The target is a DUF924 family protein from Sphingomonadales, possibly a single domain of it.

Target sequence: MSEDRRQFLYMPFMHSEALADQERSLALFATLADGKPLAFAREHHALIERFGRFPHRNAALGRETRPAEKEAVEKGADW

Starting antibody Fv, numbered sequentially along each chain: VH: QVQLQQSGPELVRPGVSVKISCKGSGYLEEWDLMHWVKQSHAESLEWIGVILPSLGEANYNQKFKDKATMTVDISSSTAYLELARLTSEDSAIYYCARTMQRRNVIDYWGQGTLVTVSS VL: DIVMTQTPKFLLVSAGDKVTITCKASQSVRIFLTWYQQKPGQSPKLLIYYAYRRHTGVPDRFTGSGYGTDFTFTISTVQAEDLAVYFCQQDLGPPITFGGGTKVEIK

A model of the two together, with the target as the first chain:
Amino acid sequence: MSEDRRQFLYMPFMHSEALADQERSLALFATLADGKPLAFAREHHALIERFGRFPHRNAALGRETRPAEKEAVEKGADW
Amino acid sequence: QVQLQQSGPELVRPGVSVKISCKGSGYLEEWDLMHWVKQSHAESLEWIGVILPSLGEANYNQKFKDKATMTVDISSSTAYLELARLTSEDSAIYYCARTMQRRNVIDYWGQGTLVTVSS
Amino acid sequence: DIVMTQTPKFLLVSAGDKVTITCKASQSVRIFLTWYQQKPGQSPKLLIYYAYRRHTGVPDRFTGSGYGTDFTFTISTVQAEDLAVYFCQQDLGPPITFGGGTKVEIK
Repeated sequence: MSEDRRQFLYMPFMHSEALADQERSLALFATLADGKPLAFAREHHALIERFGRFPHRNAALGRETRPAEKEAVEKGADW
Repeated sequence: QVQLQQSGPELVRPGVSVKISCKGSGYLEEWDLMHWVKQSHAESLEWIGVILPSLGEANYNQKFKDKATMTVDISSSTAYLELARLTSEDSAIYYCARTMQRRNVIDYWGQGTLVTVSS
Repeated sequence: DIVMTQTPKFLLVSAGDKVTITCKASQSVRIFLTWYQQKPGQSPKLLIYYAYRRHTGVPDRFTGSGYGTDFTFTISTVQAEDLAVYFCQQDLGPPITFGGGTKVEIK
């Protein structure tokens, strides 16, 4: 299976707000030669580990953004 | 407690291949990753690559793509590193190391396997 | 590849001294920086991950800090059992790369 096809298949895990899916995302993307997807997967995992959710989705989902989430998003949502 | 037990030291001639084993004493979780790392001397660590044993998917450091082959036997919880066409520059300690699934961080290293390529 | 430059290469210190080790990445690794300890004759042991998080069982005298390209590892009050080589490692993305190590010896 090509790496492009593998990235496509793995992408749903990276976008899930379930921590277990984020953990699978890290393992799967670590097997790709291209490091960019893994770098994004690490950032997504860090958001879910810290907040339990993606703060940039709060407006669309009708969720109030917490103070800690505002600061993290402004700093590029990394830690 | 999980431990990684590696096969014993190898003394080989140039040009041959060697295959190192790394057996987990605990269970290998479905999404655990296994890394291989070369230590040529006390202050030189180089990443060889990583394998996801549950799927057999691997990613190699480009430097080692023609030197190293990583495989796994899930039923025995054993990972393997094969090094081909050895030269004196391949003399090193080779470690297997696993990651914490939750953070994809290497948290446990095998005891190392010394490979010596005699001239 | 992301080059990790680790300084100093060697420290000779007395028990009770503060040890400071620096690791610089050739491009941003954000927080994805790990510190290992390797005592003589042993394999590396995880001390700190994500720049500042101590691994389970690691004494609080070991601390890490930094973000992006500049990282610091500190032993606040060094003890005789801390004699080791210390390595930084970036784990943002492949290939995973290590610093050149810092050998800490106790007088």

All structures and binding changes here are computed predictions, not experimental observations.

Problem: How does heavy-chain R102A + light-chain D91G affect affinity? R102, in CDR-H3, rests against target E23; D91, in CDR-L3, packs on target R42 and bonds to it through its own backbone.

Solution: Predicted affinity decreases. A102 keeps E23 and adds a backbone hydrogen bond to target H45. G91 keeps its bond but has no side chain to pack on R42, a plausible cost.

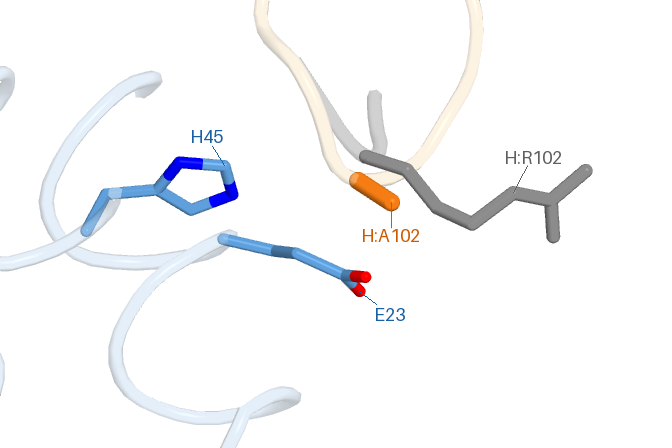
Heavy-chain R102A near target E23 and H45, with the old side chain gray, the new orange and target residues blue. Each close-up shows one of several predicted models, with close polar atoms joined by dashes; the text follows the consensus of the predictions, so the two can differ.

Problem: What happens to binding with heavy-chain S54L + E57L, both in CDR-H2? S54 has no steady contact; E57 lies against target R6 and T31, salt-bridging R6.

Solution: It likely goes up, and this mutant becomes the running best. L54 makes no steady contact, while L57 keeps the packing without the bridge. Nonpolar contact may suffice here.

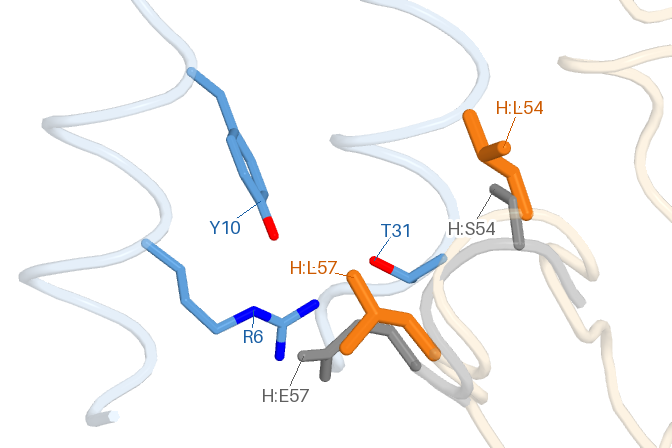
Heavy-chain S54L + E57L with target R6, Y10 and T31.

Problem: Would heavy-chain W31E + light-chain L92F give a better binder? W31, in CDR-H1, covers target R24 and L28; L92, in CDR-L3, touches target A39.

Solution: No, a far worse one is predicted. E31 salt-bridges R24 but leaves L28, while F92 still touches A39. The charge pair probably cannot replace the broad ring.

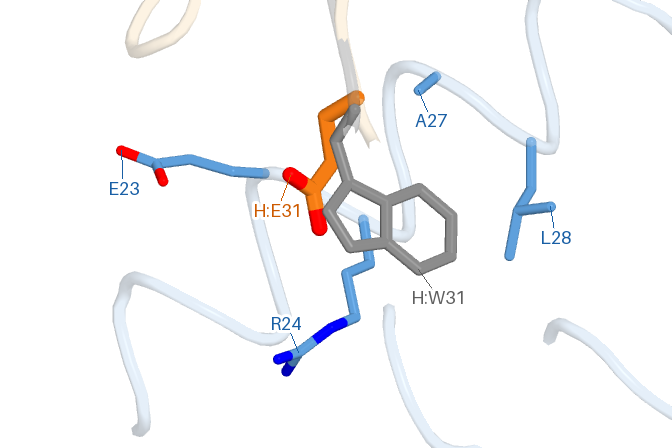
Heavy-chain W31E with target E23, R24, A27 and L28.

Problem: Would heavy-chain L33F + R102L disrupt binding? L33, in CDR-H1, sits against target A27; R102 now contacts target E23 and H45.

Solution: Yes, predicted binding suffers badly. The mutant has no reliable modelled placement, so crowding of the target helix by F33 is only a guess.

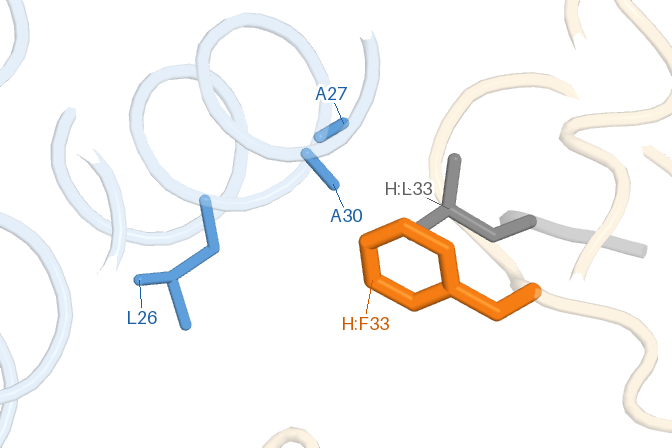
Heavy-chain L33F with target L26, A27 and A30.

Problem: What does heavy-chain V50A + R102Y do to affinity? V50, in CDR-H2, grazes target A30; R102 contacts target E23 and H45.

Solution: Computed affinity falls. Neither new residue holds a contact, and heavy-chain L57 leaves target R6. The ring may fit poorly at 102, though V50A could also contribute.

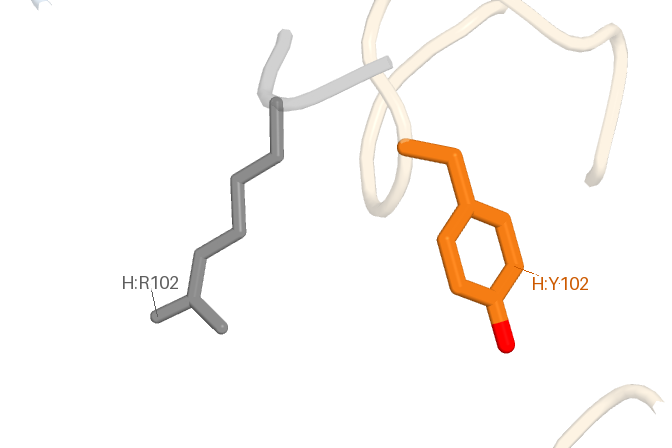
Heavy-chain R102Y, with the old binder laid onto the new pose and no target residue close enough to draw.

Problem: How does binding respond to light-chain R53Y + P94Y? R53, in CDR-L2, salt-bridges target E49; P94, in CDR-L3, lies against target G35 and L38.

Solution: It likely goes down. Y53 loses the bridge, Y94 trades G35 for target A30, and light-chain D91 stops packing on target R42. These changes do not single out a cause.

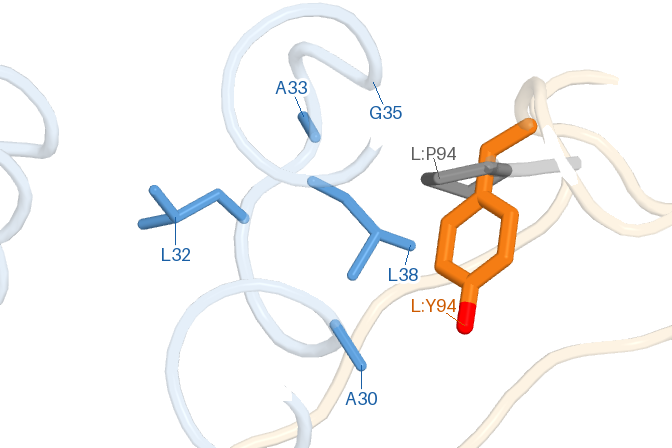
Light-chain P94Y with target A30, L32, A33, G35 and L38.

Problem: Would heavy-chain L33I + light-chain P94L improve on the running best? L33 touches target A27; P94 touches target G35 and L38.

Solution: No, the prediction is a worse binder. Both new residues keep the same partners, so contacts leave the drop unexplained.

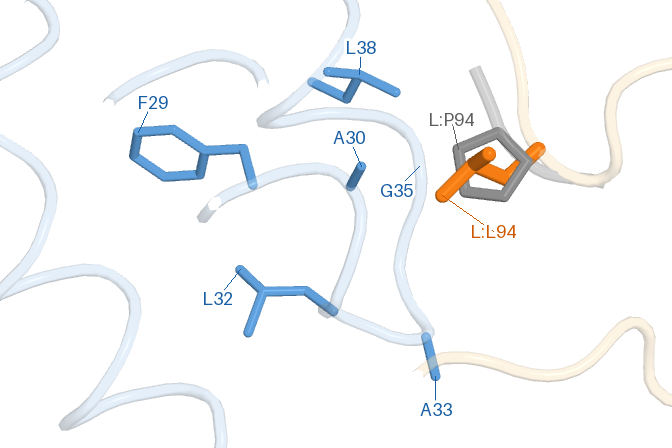
Light-chain P94L with target F29, A30, L32, A33, G35 and L38.

Problem: Would light-chain R30S + R53N disturb binding? R30, in CDR-L1, salt-bridges target E43, and R53 does the same with target E49.

Solution: No, modelled binding looks undisturbed, and the running best stands. S30 hydrogen-bonds to E43, while N53 loses contact. These bridges seem dispensable, perhaps because water competes for their charges.

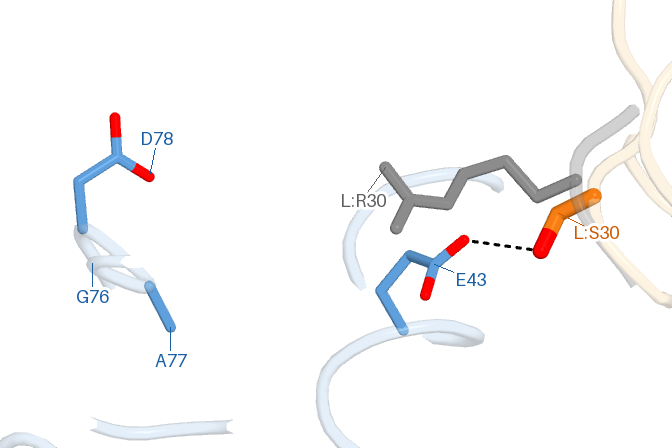
Light-chain R30S with target E43, G76, A77 and D78.

Problem: How does light-chain F32Y + D91I affect affinity? F32, in CDR-L1, packs on target R42 and E43; D91 packs on and backbone-bonds to R42.

Solution: Predicted affinity increases, making this the running best. Y32 packs on R42 and adds a hydrogen bond to its backbone; I91 preserves both earlier interactions. The added hydroxyl and nonpolar cover for the arginine's stem may both help.

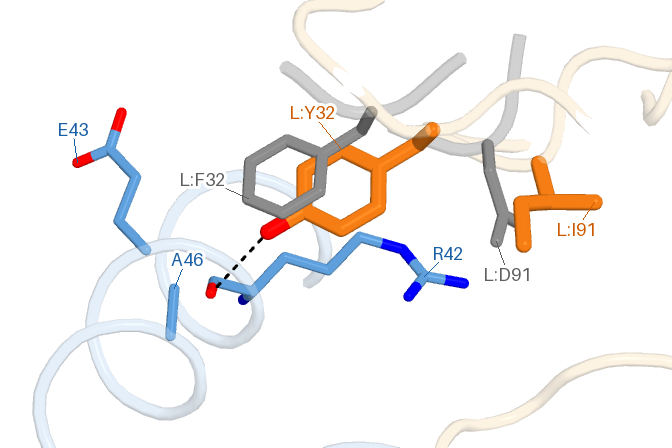
Light-chain F32Y + D91I with target R42, E43 and A46.

Problem: What happens to binding with heavy-chain L28F + light-chain G93Q? L28, in CDR-H1, has no steady contact; G93, in CDR-L3, only brushes target L38.

Solution: It likely stays put, so neither is kept. F28 remains out of contact, and Q93 reaches target G35, apparently adding little.

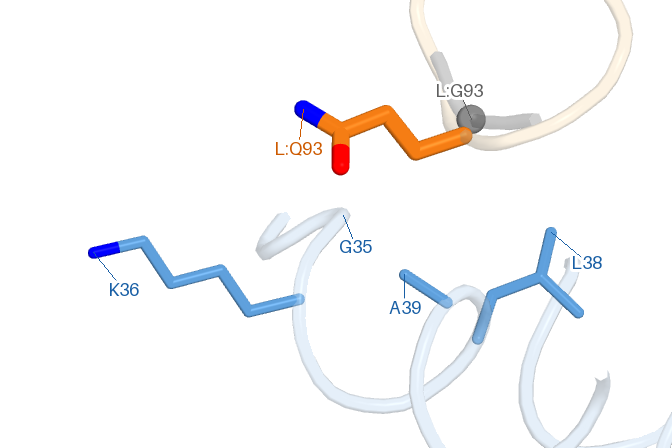
Light-chain G93Q with target G35, K36, L38 and A39.

Problem: Would heavy-chain L52T + N59D, both in CDR-H2, make a better binder? L52 skims target A27, L28 and T31. N59 packs on target T31 and L32 and hydrogen-bonds to the backbone of A30 and L32.

Solution: No, it is expected to be much worse, and no trustworthy pose emerges. Aspartate cannot donate hydrogen bonds as asparagine does, a possible cause alongside the shortening at 52.

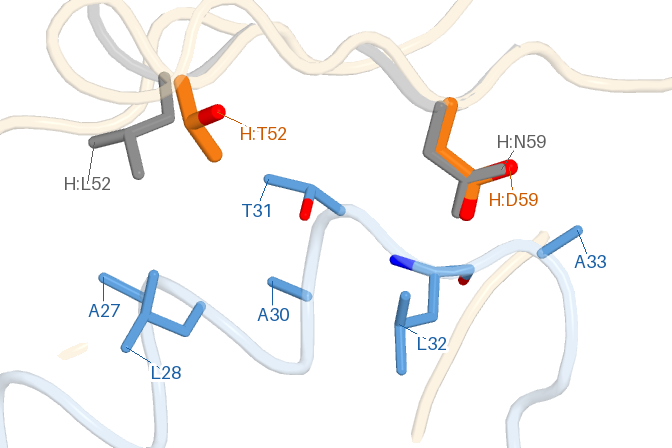
Heavy-chain L52T + N59D laid onto the earlier design's pose, with target A27, L28 and A30 through A33.

Problem: Would light-chain Y50V + P94F disrupt binding? Y50, in CDR-L2, grazes target R42, H45 and E49; P94 touches target G35.

Solution: No, predicted binding holds level, and the running best stays. V50 has no steady contact, while F94 spreads over target A30, G35 and L38. The extra packing brings no net gain.

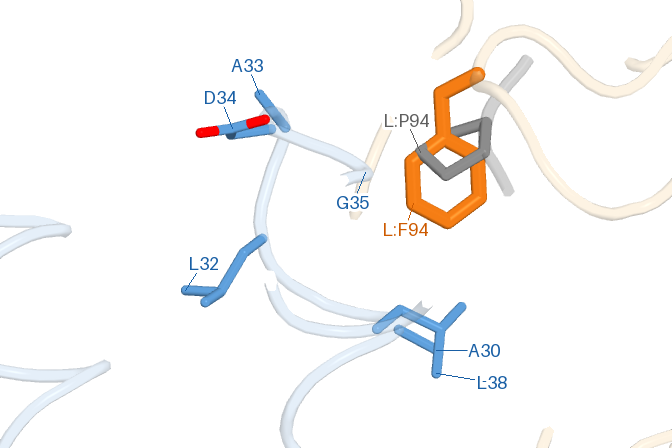
Light-chain P94F with target A30, L32 through G35, and L38.

Problem: What does heavy-chain N59D + R102Y do to affinity? N59 bonds to the backbone of target A30 and L32; R102 contacts target E23 and H45.

Solution: Computed affinity drops sharply. D59 packs on target T31, L32 and A33 without those bonds, and Y102 loses contact. Both N59D mutants fare very badly, suggesting the amide matters, though neither isolates it.

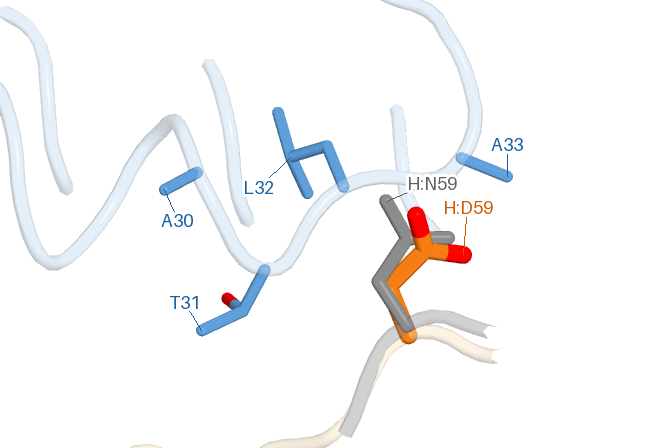
Heavy-chain N59D with target A30 through A33.

Problem: How does binding respond to heavy-chain R102E + light-chain G93E? R102 packs on target E23 and backbone-bonds to H45; G93 brushes target L38.

Solution: It likely stays put, and neither is adopted. E102 keeps both contacts, and E93 touches target G35. A backbone bond needs no particular side-chain charge, which may explain the tolerance.

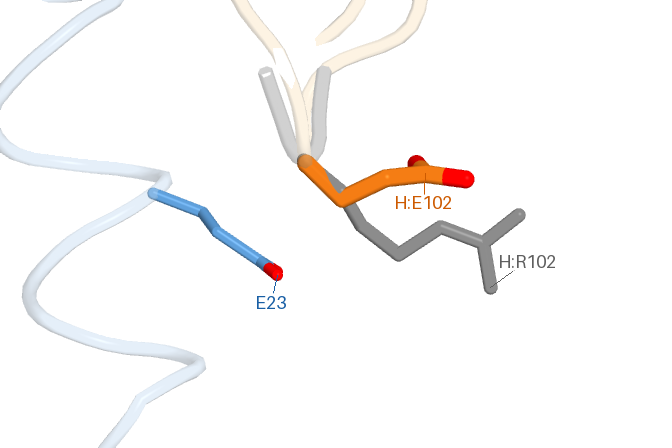
Heavy-chain R102E with target E23.

Problem: Would heavy-chain R103L + light-chain H55Y give a better binder? R103, in CDR-H3, salt-bridges target E49; H55, in CDR-L2, has no steady contact.

Solution: Yes, a better binder is predicted, and it becomes the running best. Neither new residue holds a contact, but heavy-chain Q101 now packs on and hydrogen-bonds to target E23. The benefit may be indirect, through CDR-H3 settling differently.

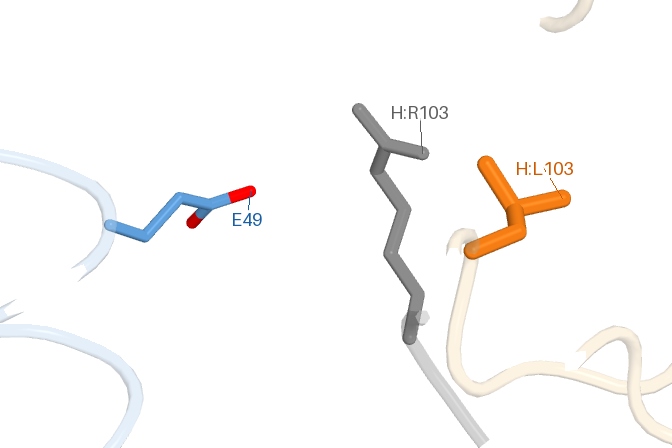
Heavy-chain R103L with target E49.

Problem: Would heavy-chain N104K + light-chain Y32E disrupt binding? N104, in CDR-H3, touches target L26; Y32 packs on target R42 and bonds to its backbone.

Solution: Yes, severely, by prediction. K104 keeps L26, reaches target H45 and salt-bridges E49, but E32 scarcely meets R42, and heavy-chain Q101 leaves target E23. Those losses probably outweigh the new bridge.

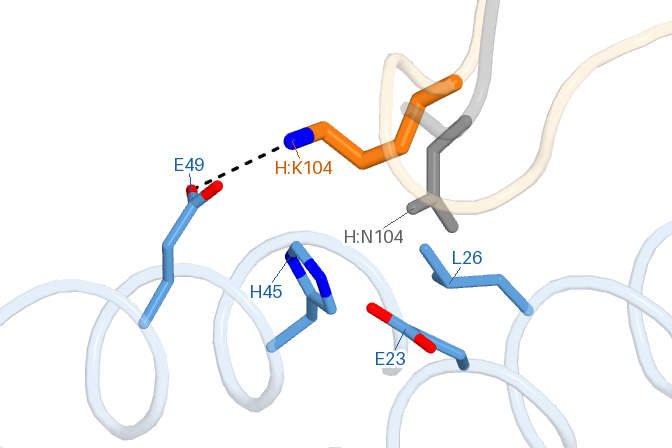
Heavy-chain N104K with target E23, L26, H45 and E49.

Problem: How does heavy-chain R102Q + light-chain P94V affect affinity? R102 now only grazes target E23; P94 touches target G35.

Solution: No discernible effect is predicted, so the running best remains. Q102 packs on E23 and V94 on G35, apparently adequate stand-ins.

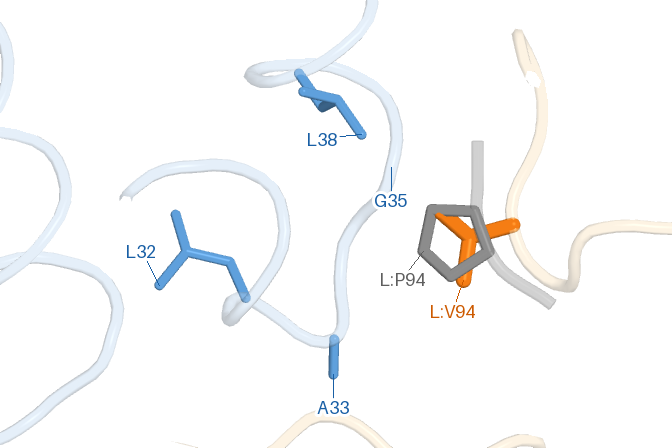
Light-chain P94V with target L32, A33, G35 and L38.

Problem: What happens to binding with light-chain Y32G + P94F? Y32 packs on and hydrogen-bonds to target R42; P94 touches target G35.

Solution: It likely goes down. G32 abandons R42 and just brushes target W79, while F94 covers target A30, G35 and L38. Since P94F appeared earlier in a neutral mutant, losing the tyrosine is the likelier cause.

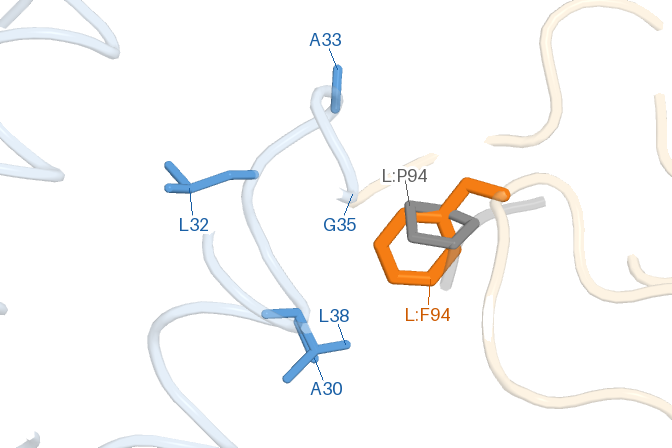
Light-chain P94F with target A30, L32, A33, G35 and L38.

The best design carries heavy-chain S54L + E57L + R103L and light-chain F32Y + H55Y + D91I. It is predicted to bind far better than the start, with a confidently modelled interface.

Final sequence: VH: QVQLQQSGPELVRPGVSVKISCKGSGYLEEWDLMHWVKQSHAESLEWIGVILPLLGLANYNQKFKDKATMTVDISSSTAYLELARLTSEDSAIYYCARTMQRLNVIDYWGQGTLVTVSS VL: DIVMTQTPKFLLVSAGDKVTITCKASQSVRIYLTWYQQKPGQSPKLLIYYAYRRYTGVPDRFTGSGYGTDFTFTISTVQAEDLAVYFCQQILGPPITFGGGTKVEIK

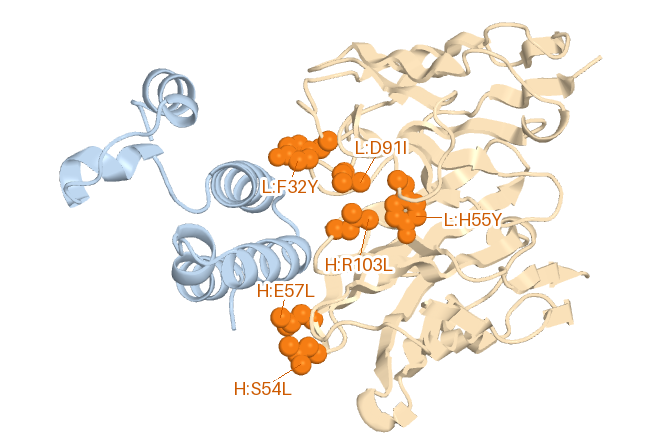
The final complex, with the target pale blue, the binder pale orange and side chains that differ from the start as orange spheres.

The predictions favor a binder that surrounds target R42 with an aromatic hydrogen-bonding residue at light-chain 32 and a nonpolar one at light-chain 91, aided by backbone bonds from light-chain 91 and 92. Along the target helix from E23 to T31, they favor a large ring at heavy-chain 31, leucines at heavy-chain 33 and 57, and Q101 of that chain bonding to E23. Heavy-chain 59 appears to need an amide for the backbone of target A30 and L32.

Salt bridges to target R6, E43 and E49 look negotiable, and extra bulk at light-chain 93 or 94 shows no predicted benefit. Because substitutions came in pairs, blame is tentative, but the predictions argue against acids at heavy-chain 31 or 59, reshaping heavy-chain L33, tyrosine at heavy-chain 102, and stripping the light-chain side chains that pack on target R42.